# Binding the helical face of a Maricaulis LprI-like protein

An arginine stood out on this site, offering a charged tip for salt bridges and a long hydrocarbon stem for packing. It belonged to a helix of the target, the lysozyme inhibitor LprI-like N-terminal domain-containing protein from Maricaulis. All structures and binding effects described here were inferred by computation rather than observed.

Target sequence, possibly a single domain: MMLMSILAAATLFTAQGDKPVPAAARAMPQLSASDTVALCLGRRDGTSRACIGDFTEACIRLNEDGETNAGMIGCTAQELEAWDAALNEAYDALRARHDGTRATALRDAQRAWIAKRDADCAFLASIFEGGSHASLEQTSCLMTETAERTIVLRDWSENYPPF

Starting minibinder, 71 residues: MPWRRRRSDDDDDEWIERQIEMIRYALGYMQEQAESGGDGAMSEKDRKLFQKLLEVLAALEAAREERRRRR

Predicted complex (target, then binder):
């Protein structure tokens, strides 16, 4: 017996879809998750929270399998990875501007935030009976929380310079 | 999670408009910084992003025009 479920499902999905993806999705270039996050963080009108999830929405709309559960999880995970990189960059920049007691307090705050995010997202995922729905909920929760924390750390850097 | 609901043609039109607005805002800001900022010309990284945004904007505008013709 050959385990061909992934390949067979992809083949069937492609072959049975409503003909090729519509011309509206034709080769339109999509910004990378990193570029989309950079665009979101670069907004100077206070609306960076409104563009959280923009890569995920584009990814779901523009990719052939994007509206499947696996596709949505994959798209969301790509944006999470970009926000995680942005979070680490924001944290490192903020960390480098403080020393002594303030540096310790920042590290403790970040560790506490990580623990809270992971617990909250695990709880939200537990409401669903596992499988792809629980995975999608957890990944989406992690992505949104990570993005919001990145914005907070950026605000701290911009509004509280080292004294 | 807004992307979890089923899409409609009106939702697609709204998404396209939102993307166009976001990109135009970013392009305008980047151009203002390059013309009036203390640093002068854009960095190579910013120049590459600016060019990519122009390409995506053109594609979005073409998609918007095509959808308008098909209504």

That arginine, Arg61, and its target neighbours Glu57, Ala58 and Leu62 met Trp15 in the binder's first helix. The same helix continued past the target's Leu39, Arg43 and Arg44, while the second lay against the target's Met28, Pro29 and Leu31. Each candidate carried swaps in the binder and was compared with the incumbent, the best design up to that point.

## The N-terminal loop and second helix

Trp3→Ile + Ala59→Leu had a negative predicted effect. In the binder's N-terminal loop, Trp3 had lain on the target's Thr56 and Ile60, while Ala59, in the second helix, had met Met28 and Pro29. The candidate had no reliable pose. Losing a broad ring or crowding a small residue's space could each have been responsible.

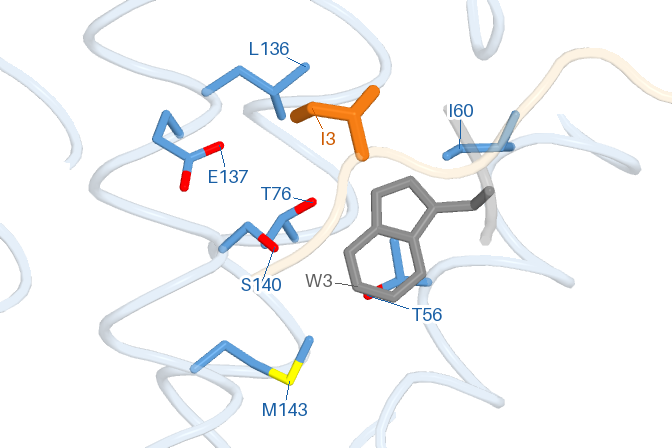
Trp3→Ile overlaid on the earlier pose near target Thr56 and Ile60, with the old side chain gray, the new one orange and target residues blue. In every panel, a dashed line is a polar contact in that particular model; some don't hold up in repeat predictions, and the text doesn't count them.

With Leu53→Glu + Leu60→Pro, predicted affinity decreased. These second-helix leucines had covered nonpolar target residues, Leu53 meeting Leu31 and Leu39, and Leu60 meeting Met28. No convincing pose emerged. A carboxylate is costly to bury among leucines and proline disrupts helices, so both swaps were suspect.

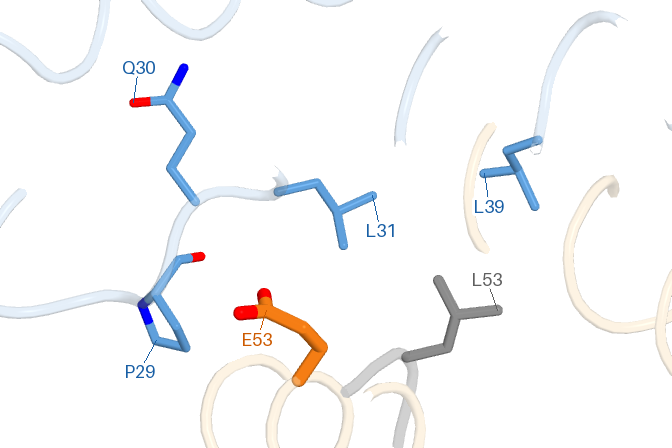
Leu53→Glu overlaid on the earlier pose, with target Pro29, Leu31 and Leu39.

Arg18→Gly + Leu53→His weakened the modelled interaction, and the binder's placement was again uncertain. Arg18, in the first helix, had formed a salt bridge with the target's Glu57. Glycine could not supply that charge and tends to loosen helices, while histidine was a polar substitute for a leucine between nonpolar partners.

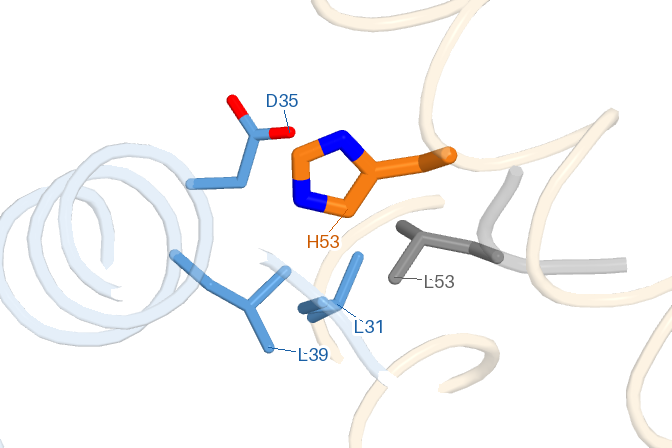
Leu53→His with target Leu31, Asp35 and Leu39.

## Around the target's arginines and leucines

Tyr29→Ala increased predicted affinity and became the incumbent. The tyrosine, in the first helix, had rested against the target's Arg44, whereas alanine made no lasting contact. The pose shifted, and the binder's Trp3 gained packing against the target's Met72. Removing the ring may have let the binder settle more favorably as a whole.

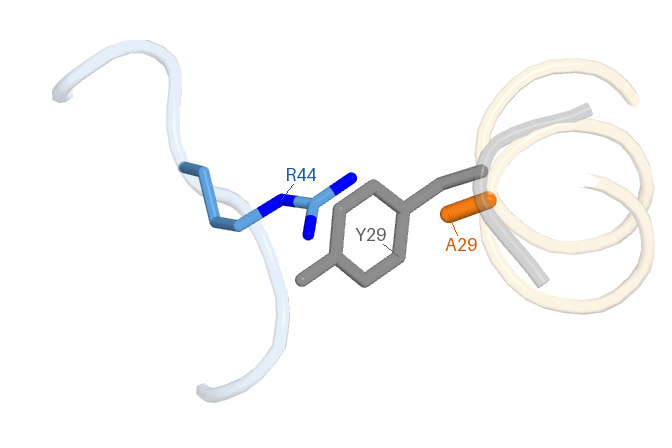
Tyr29→Ala beside target Arg44.

For Arg7→Tyr + Leu53→Tyr, the predicted effect was strongly negative, and no pose could be trusted. Arg7, in the N-terminal loop, had packed against the target's Arg61 despite their like charges and formed a salt bridge with Glu67. Tyrosine lacked the charge for that bridge, and at position 53 it may have been too bulky for the target's Leu31 and Leu39.

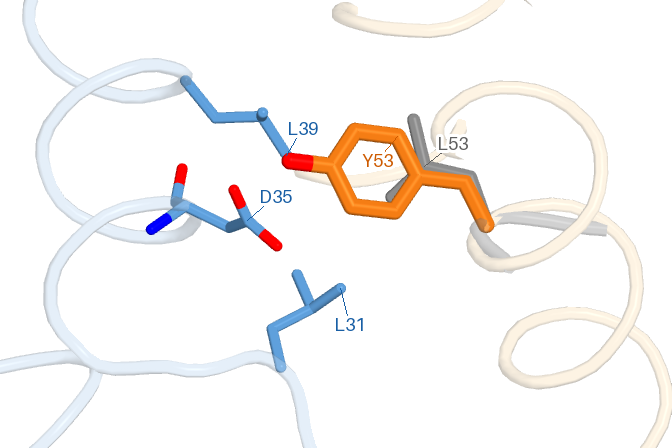
Leu53→Tyr overlaid on the earlier pose, with target Leu31, Asp35 and Leu39.

Predicted affinity fell with Arg7→Asn + Val56→Thr. Asparagine kept none of Arg7's contacts. In the second helix, Val56 had packed against the target's Pro29 and Leu31, which threonine, similar in shape but polar, only grazed. The pose shifted, bringing the binder's Arg18 near the like-charged target Arg61, and the binder's Tyr25 exchanged its hydrogen bond to the Arg44 backbone for one to Asp45.

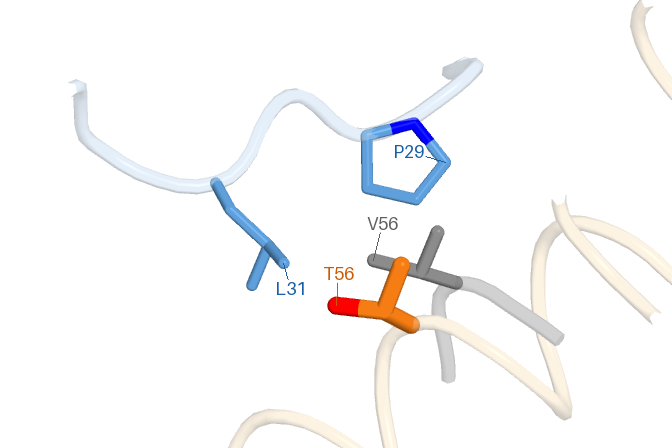
Val56→Thr with target Pro29 and Leu31.

Asp11→Glu made the modelled interaction weaker. Asp11, early in the first helix, had only brushed the target's Arg61, and the longer glutamate kept its charge. Nevertheless, the candidate had no dependable pose, a result the contacts did not explain.

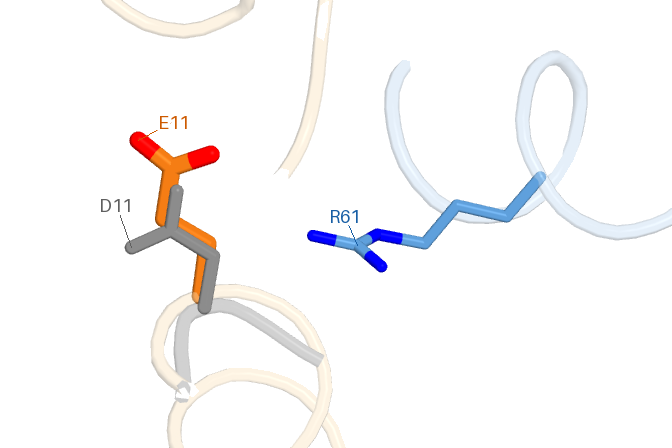
Asp11→Glu overlaid on the earlier pose beside target Arg61.

## The patch around Cys51

Met22→Leu + Glu55→His sharply decreased predicted affinity and left the pose unresolved. Met22, midway along the first helix, had packed against the target's Cys51, while Glu55, in the second, had scarcely reached Pro29. The shorter, branched leucine may have fitted poorly, although the loss of the glutamate could also have mattered.

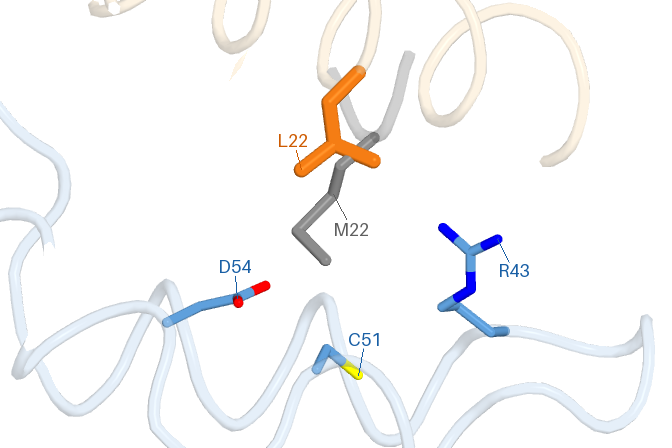
Met22→Leu with target Arg43, Cys51 and Asp54.

Pro2→Lys + Met22→Phe strengthened the modelled interaction, and both swaps passed into the incumbent. Phenylalanine kept the contact with the target's Cys51 and also reached Leu39, while the binder's Tyr25 gained packing against Asp45. Neither residue at loop position 2 held a stable contact in this comparison. An aromatic ring spanning the nonpolar patch was the likelier explanation, but it was not tested alone.

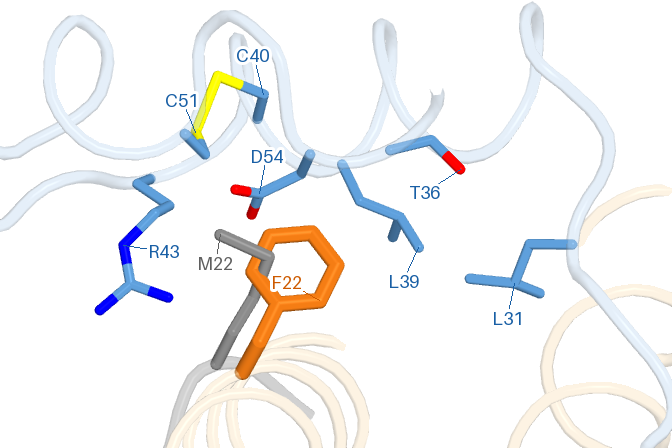
Met22→Phe among target residues including Leu39, Arg43 and Cys51.

## The helix bearing Arg61

The predicted effect of Trp15→Phe was negative. Tryptophan had spread across the target's Glu57, Ala58, Arg61 and Leu62, and phenylalanine retained all of these except Leu62. As the only swap, it suggested that the larger ring system suited this stretch of helix better.

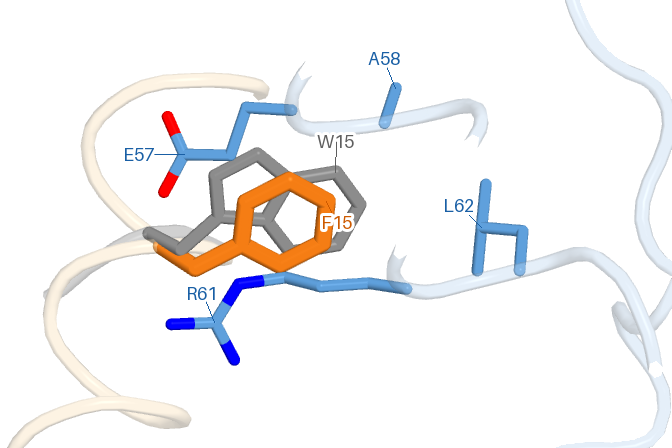
Trp15→Phe with target Glu57, Ala58, Arg61 and Leu62.

Under Arg7→Met + Trp15→Phe, the modelled interaction became much weaker. Phe15 again missed the target's Leu62, and methionine reproduced neither Arg7's packing on Arg61 nor its bridge to Glu67. The binder's Phe22 gained contact with the target's Thr36. Since the decline exceeded that of Trp15→Phe alone, losing the arginine probably added to it.

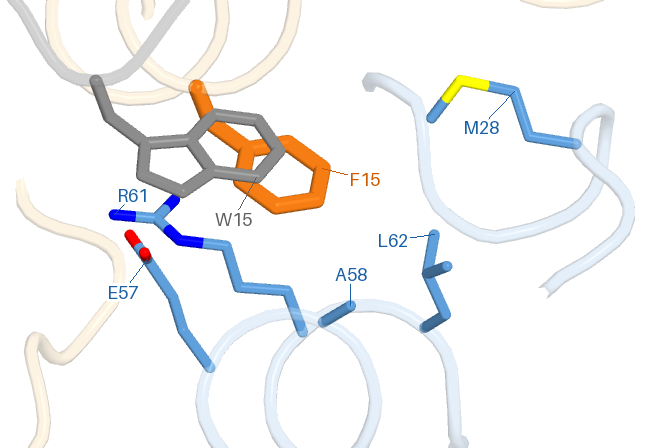
Trp15→Phe with target Met28, Glu57, Ala58, Arg61 and Leu62.

Trp15→Phe + Glu21→Asp also lowered predicted affinity greatly. Contact with the target's Leu62 was lost as before, but neither acid at position 21 engaged the target consistently in this comparison. The contacts therefore left the extra decline unexplained, though aspartate is generally less favorable than glutamate within a helix.

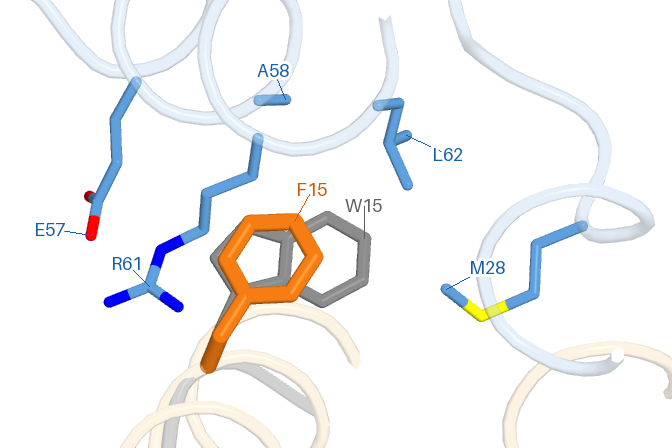
Trp15→Phe, with the old binder overlaid on the new pose, near target Glu57, Arg61 and Leu62.

Arg7→Asn + Trp15→Leu had a large negative predicted effect. Leucine reached the same target residues as tryptophan, Leu62 included, but offered less surface, and Asn7 had no lasting partner. The binder's Tyr25 lost its hydrogen bond to the target's Arg44 backbone and its packing on Asp45. The binder's Leu60 moved from Met28 to Pro29, and its Trp3 gained Glu57. Evidently, keeping the same partners at position 15 was not enough in this combination.

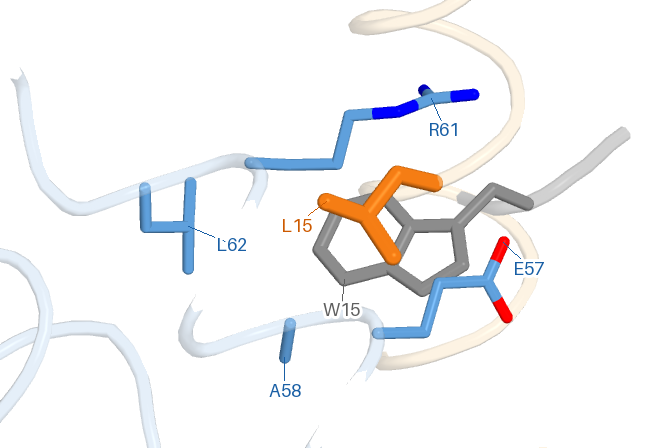
Trp15→Leu with target Glu57, Ala58, Arg61 and Leu62.

## Leu39 and the edges of the site

Predicted affinity dropped steeply with Phe22→Met + Glu32→Thr. Where phenylalanine had packed against the target's Leu39 and Cys51, methionine only skimmed Leu39, Arg43 and Asp54. Threonine gave up Glu32's salt bridge to the target's Arg44. The pose shifted, and the binder's Tyr25 and Leu49 lost their packing on Asp45 and Leu39, respectively. The result fitted a preference for the ring, though the lost bridge may have shared the blame.

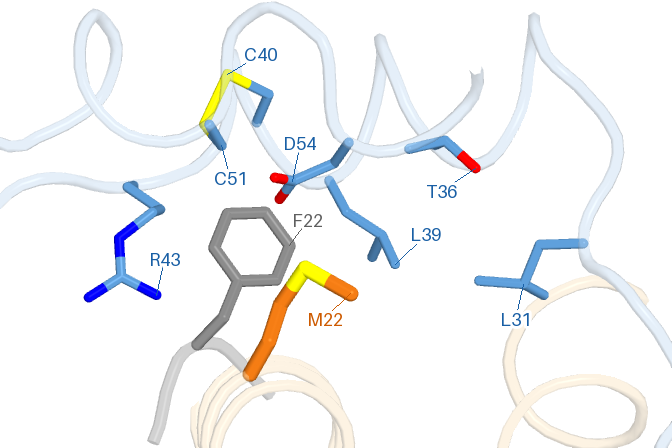
Phe22→Met among target residues including Leu39, Arg43, Cys51 and Asp54.

Met30→Arg left predicted affinity essentially unchanged and was not retained. The methionine, in the first helix, had no regular target partner, and arginine made only glancing contact with the target's Leu39. The binder's Leu49 and Leu53 lost their packing on Leu39, while its Met1 gained Leu136, so the changes may have offset one another.

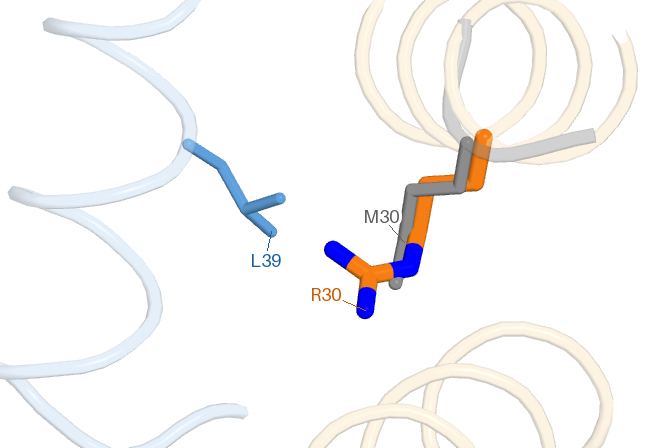
Met30→Arg beside target Leu39.

Met1→His + Leu60→Val had a positive predicted effect and became the incumbent. Histidine lightly touched the target's Ser140, where Met1 had by then lacked a stable contact. Valine only brushed the target's Met28, against which leucine had packed. These faint contacts did not account for the gain, and neither swap could be credited separately.

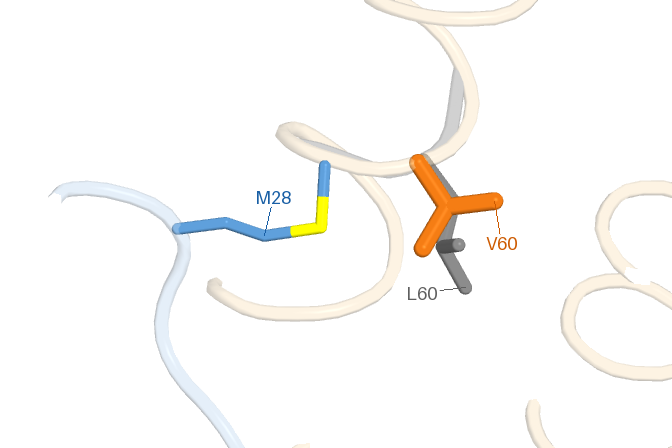
Leu60→Val beside target Met28.

## The surfaces at Leu62 and Pro29

With Trp15→Phe + Ala59→Gly, the modelled interaction weakened markedly. Phe15 fell short of the target's Leu62, and glycine, lacking the methyl group that had packed against Pro29, merely grazed Met28 and Pro29. A salt bridge that the incumbent made between binder Glu21 and target Arg43 also disappeared. Glycine may additionally have loosened the second helix.

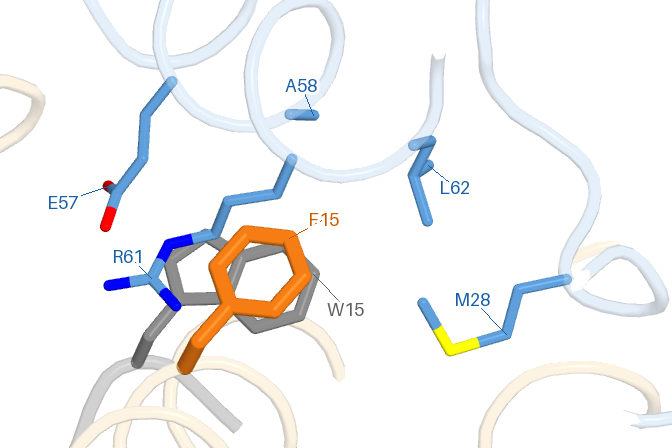
Trp15→Phe near target Met28, Glu57, Arg61 and Leu62.

Trp15→Phe + Ala41→Ser produced a large decrease in predicted affinity. Position 41, in the loop between the binder's helices, had no persistent target contact with either residue. The binder again lost its packing on the target's Leu62 and its bridge from Glu21 to Arg43, although its Arg7 gained a hydrogen bond to the Arg61 backbone. The smaller ring probably contributed, but the serine's role was unclear.

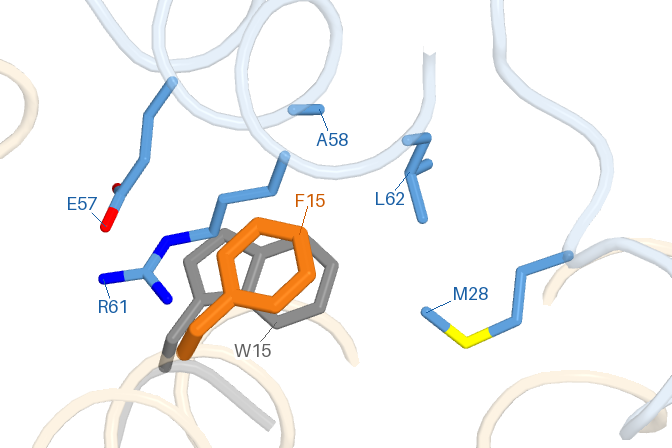
Trp15→Phe against target Glu57, Ala58, Arg61 and Leu62, with Met28 also drawn.

## The assembled interface

The best design combined Met1→His + Pro2→Lys + Met22→Phe + Tyr29→Ala + Leu60→Val. Its predicted affinity was far greater than that of the starting design, and its interface was modelled with confidence.

Final sequence: HKWRRRRSDDDDDEWIERQIEFIRYALGAMQEQAESGGDGAMSEKDRKLFQKLLEVLAAVEAAREERRRRR

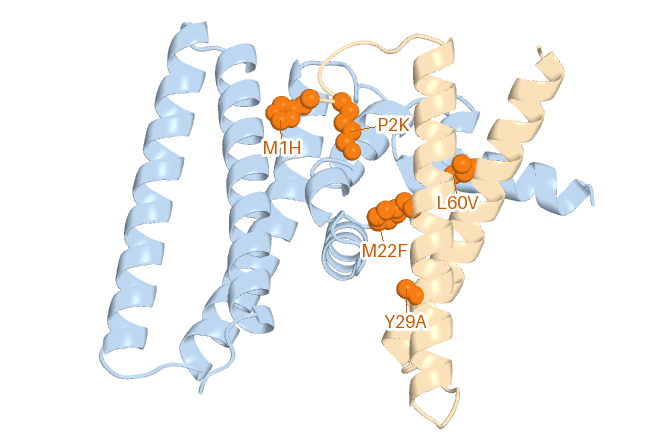
The final complex, with the target pale blue, the binder pale orange and the side chains that differ from the start as orange spheres.

In this model the binder's Lys2 did engage the target, forming a salt bridge with Asp54 and a hydrogen bond to the Ala50 backbone. Further salt bridges joined binder Arg4 to target Glu137, Asp12 to Arg61, Arg18 to Glu57 and Glu21 to Arg43.

The predictions favored aromatic anchors in the binder's first helix: tryptophan at 15 across the target's Glu57, Ala58, Arg61 and Leu62, and probably phenylalanine at 22 across Leu39 and Cys51. Tyr25, never swapped, supported them by packing on the target's Arg43 and Asp45 and hydrogen bonding to the Arg44 backbone. On evidence from paired swaps, the predictions also favored keeping the binder's Trp3, Arg7 and Arg18, along with nonpolar Leu53, Val56 and Ala59 against the target's Pro29, Leu31 and Leu39.

They argued against a smaller side chain at binder position 15, tyrosine rather than alanine at 29, and glutamate at 11. More tentatively, they disfavored polar or oversized residues on the second helix's contact face, and glycine or proline within the helices.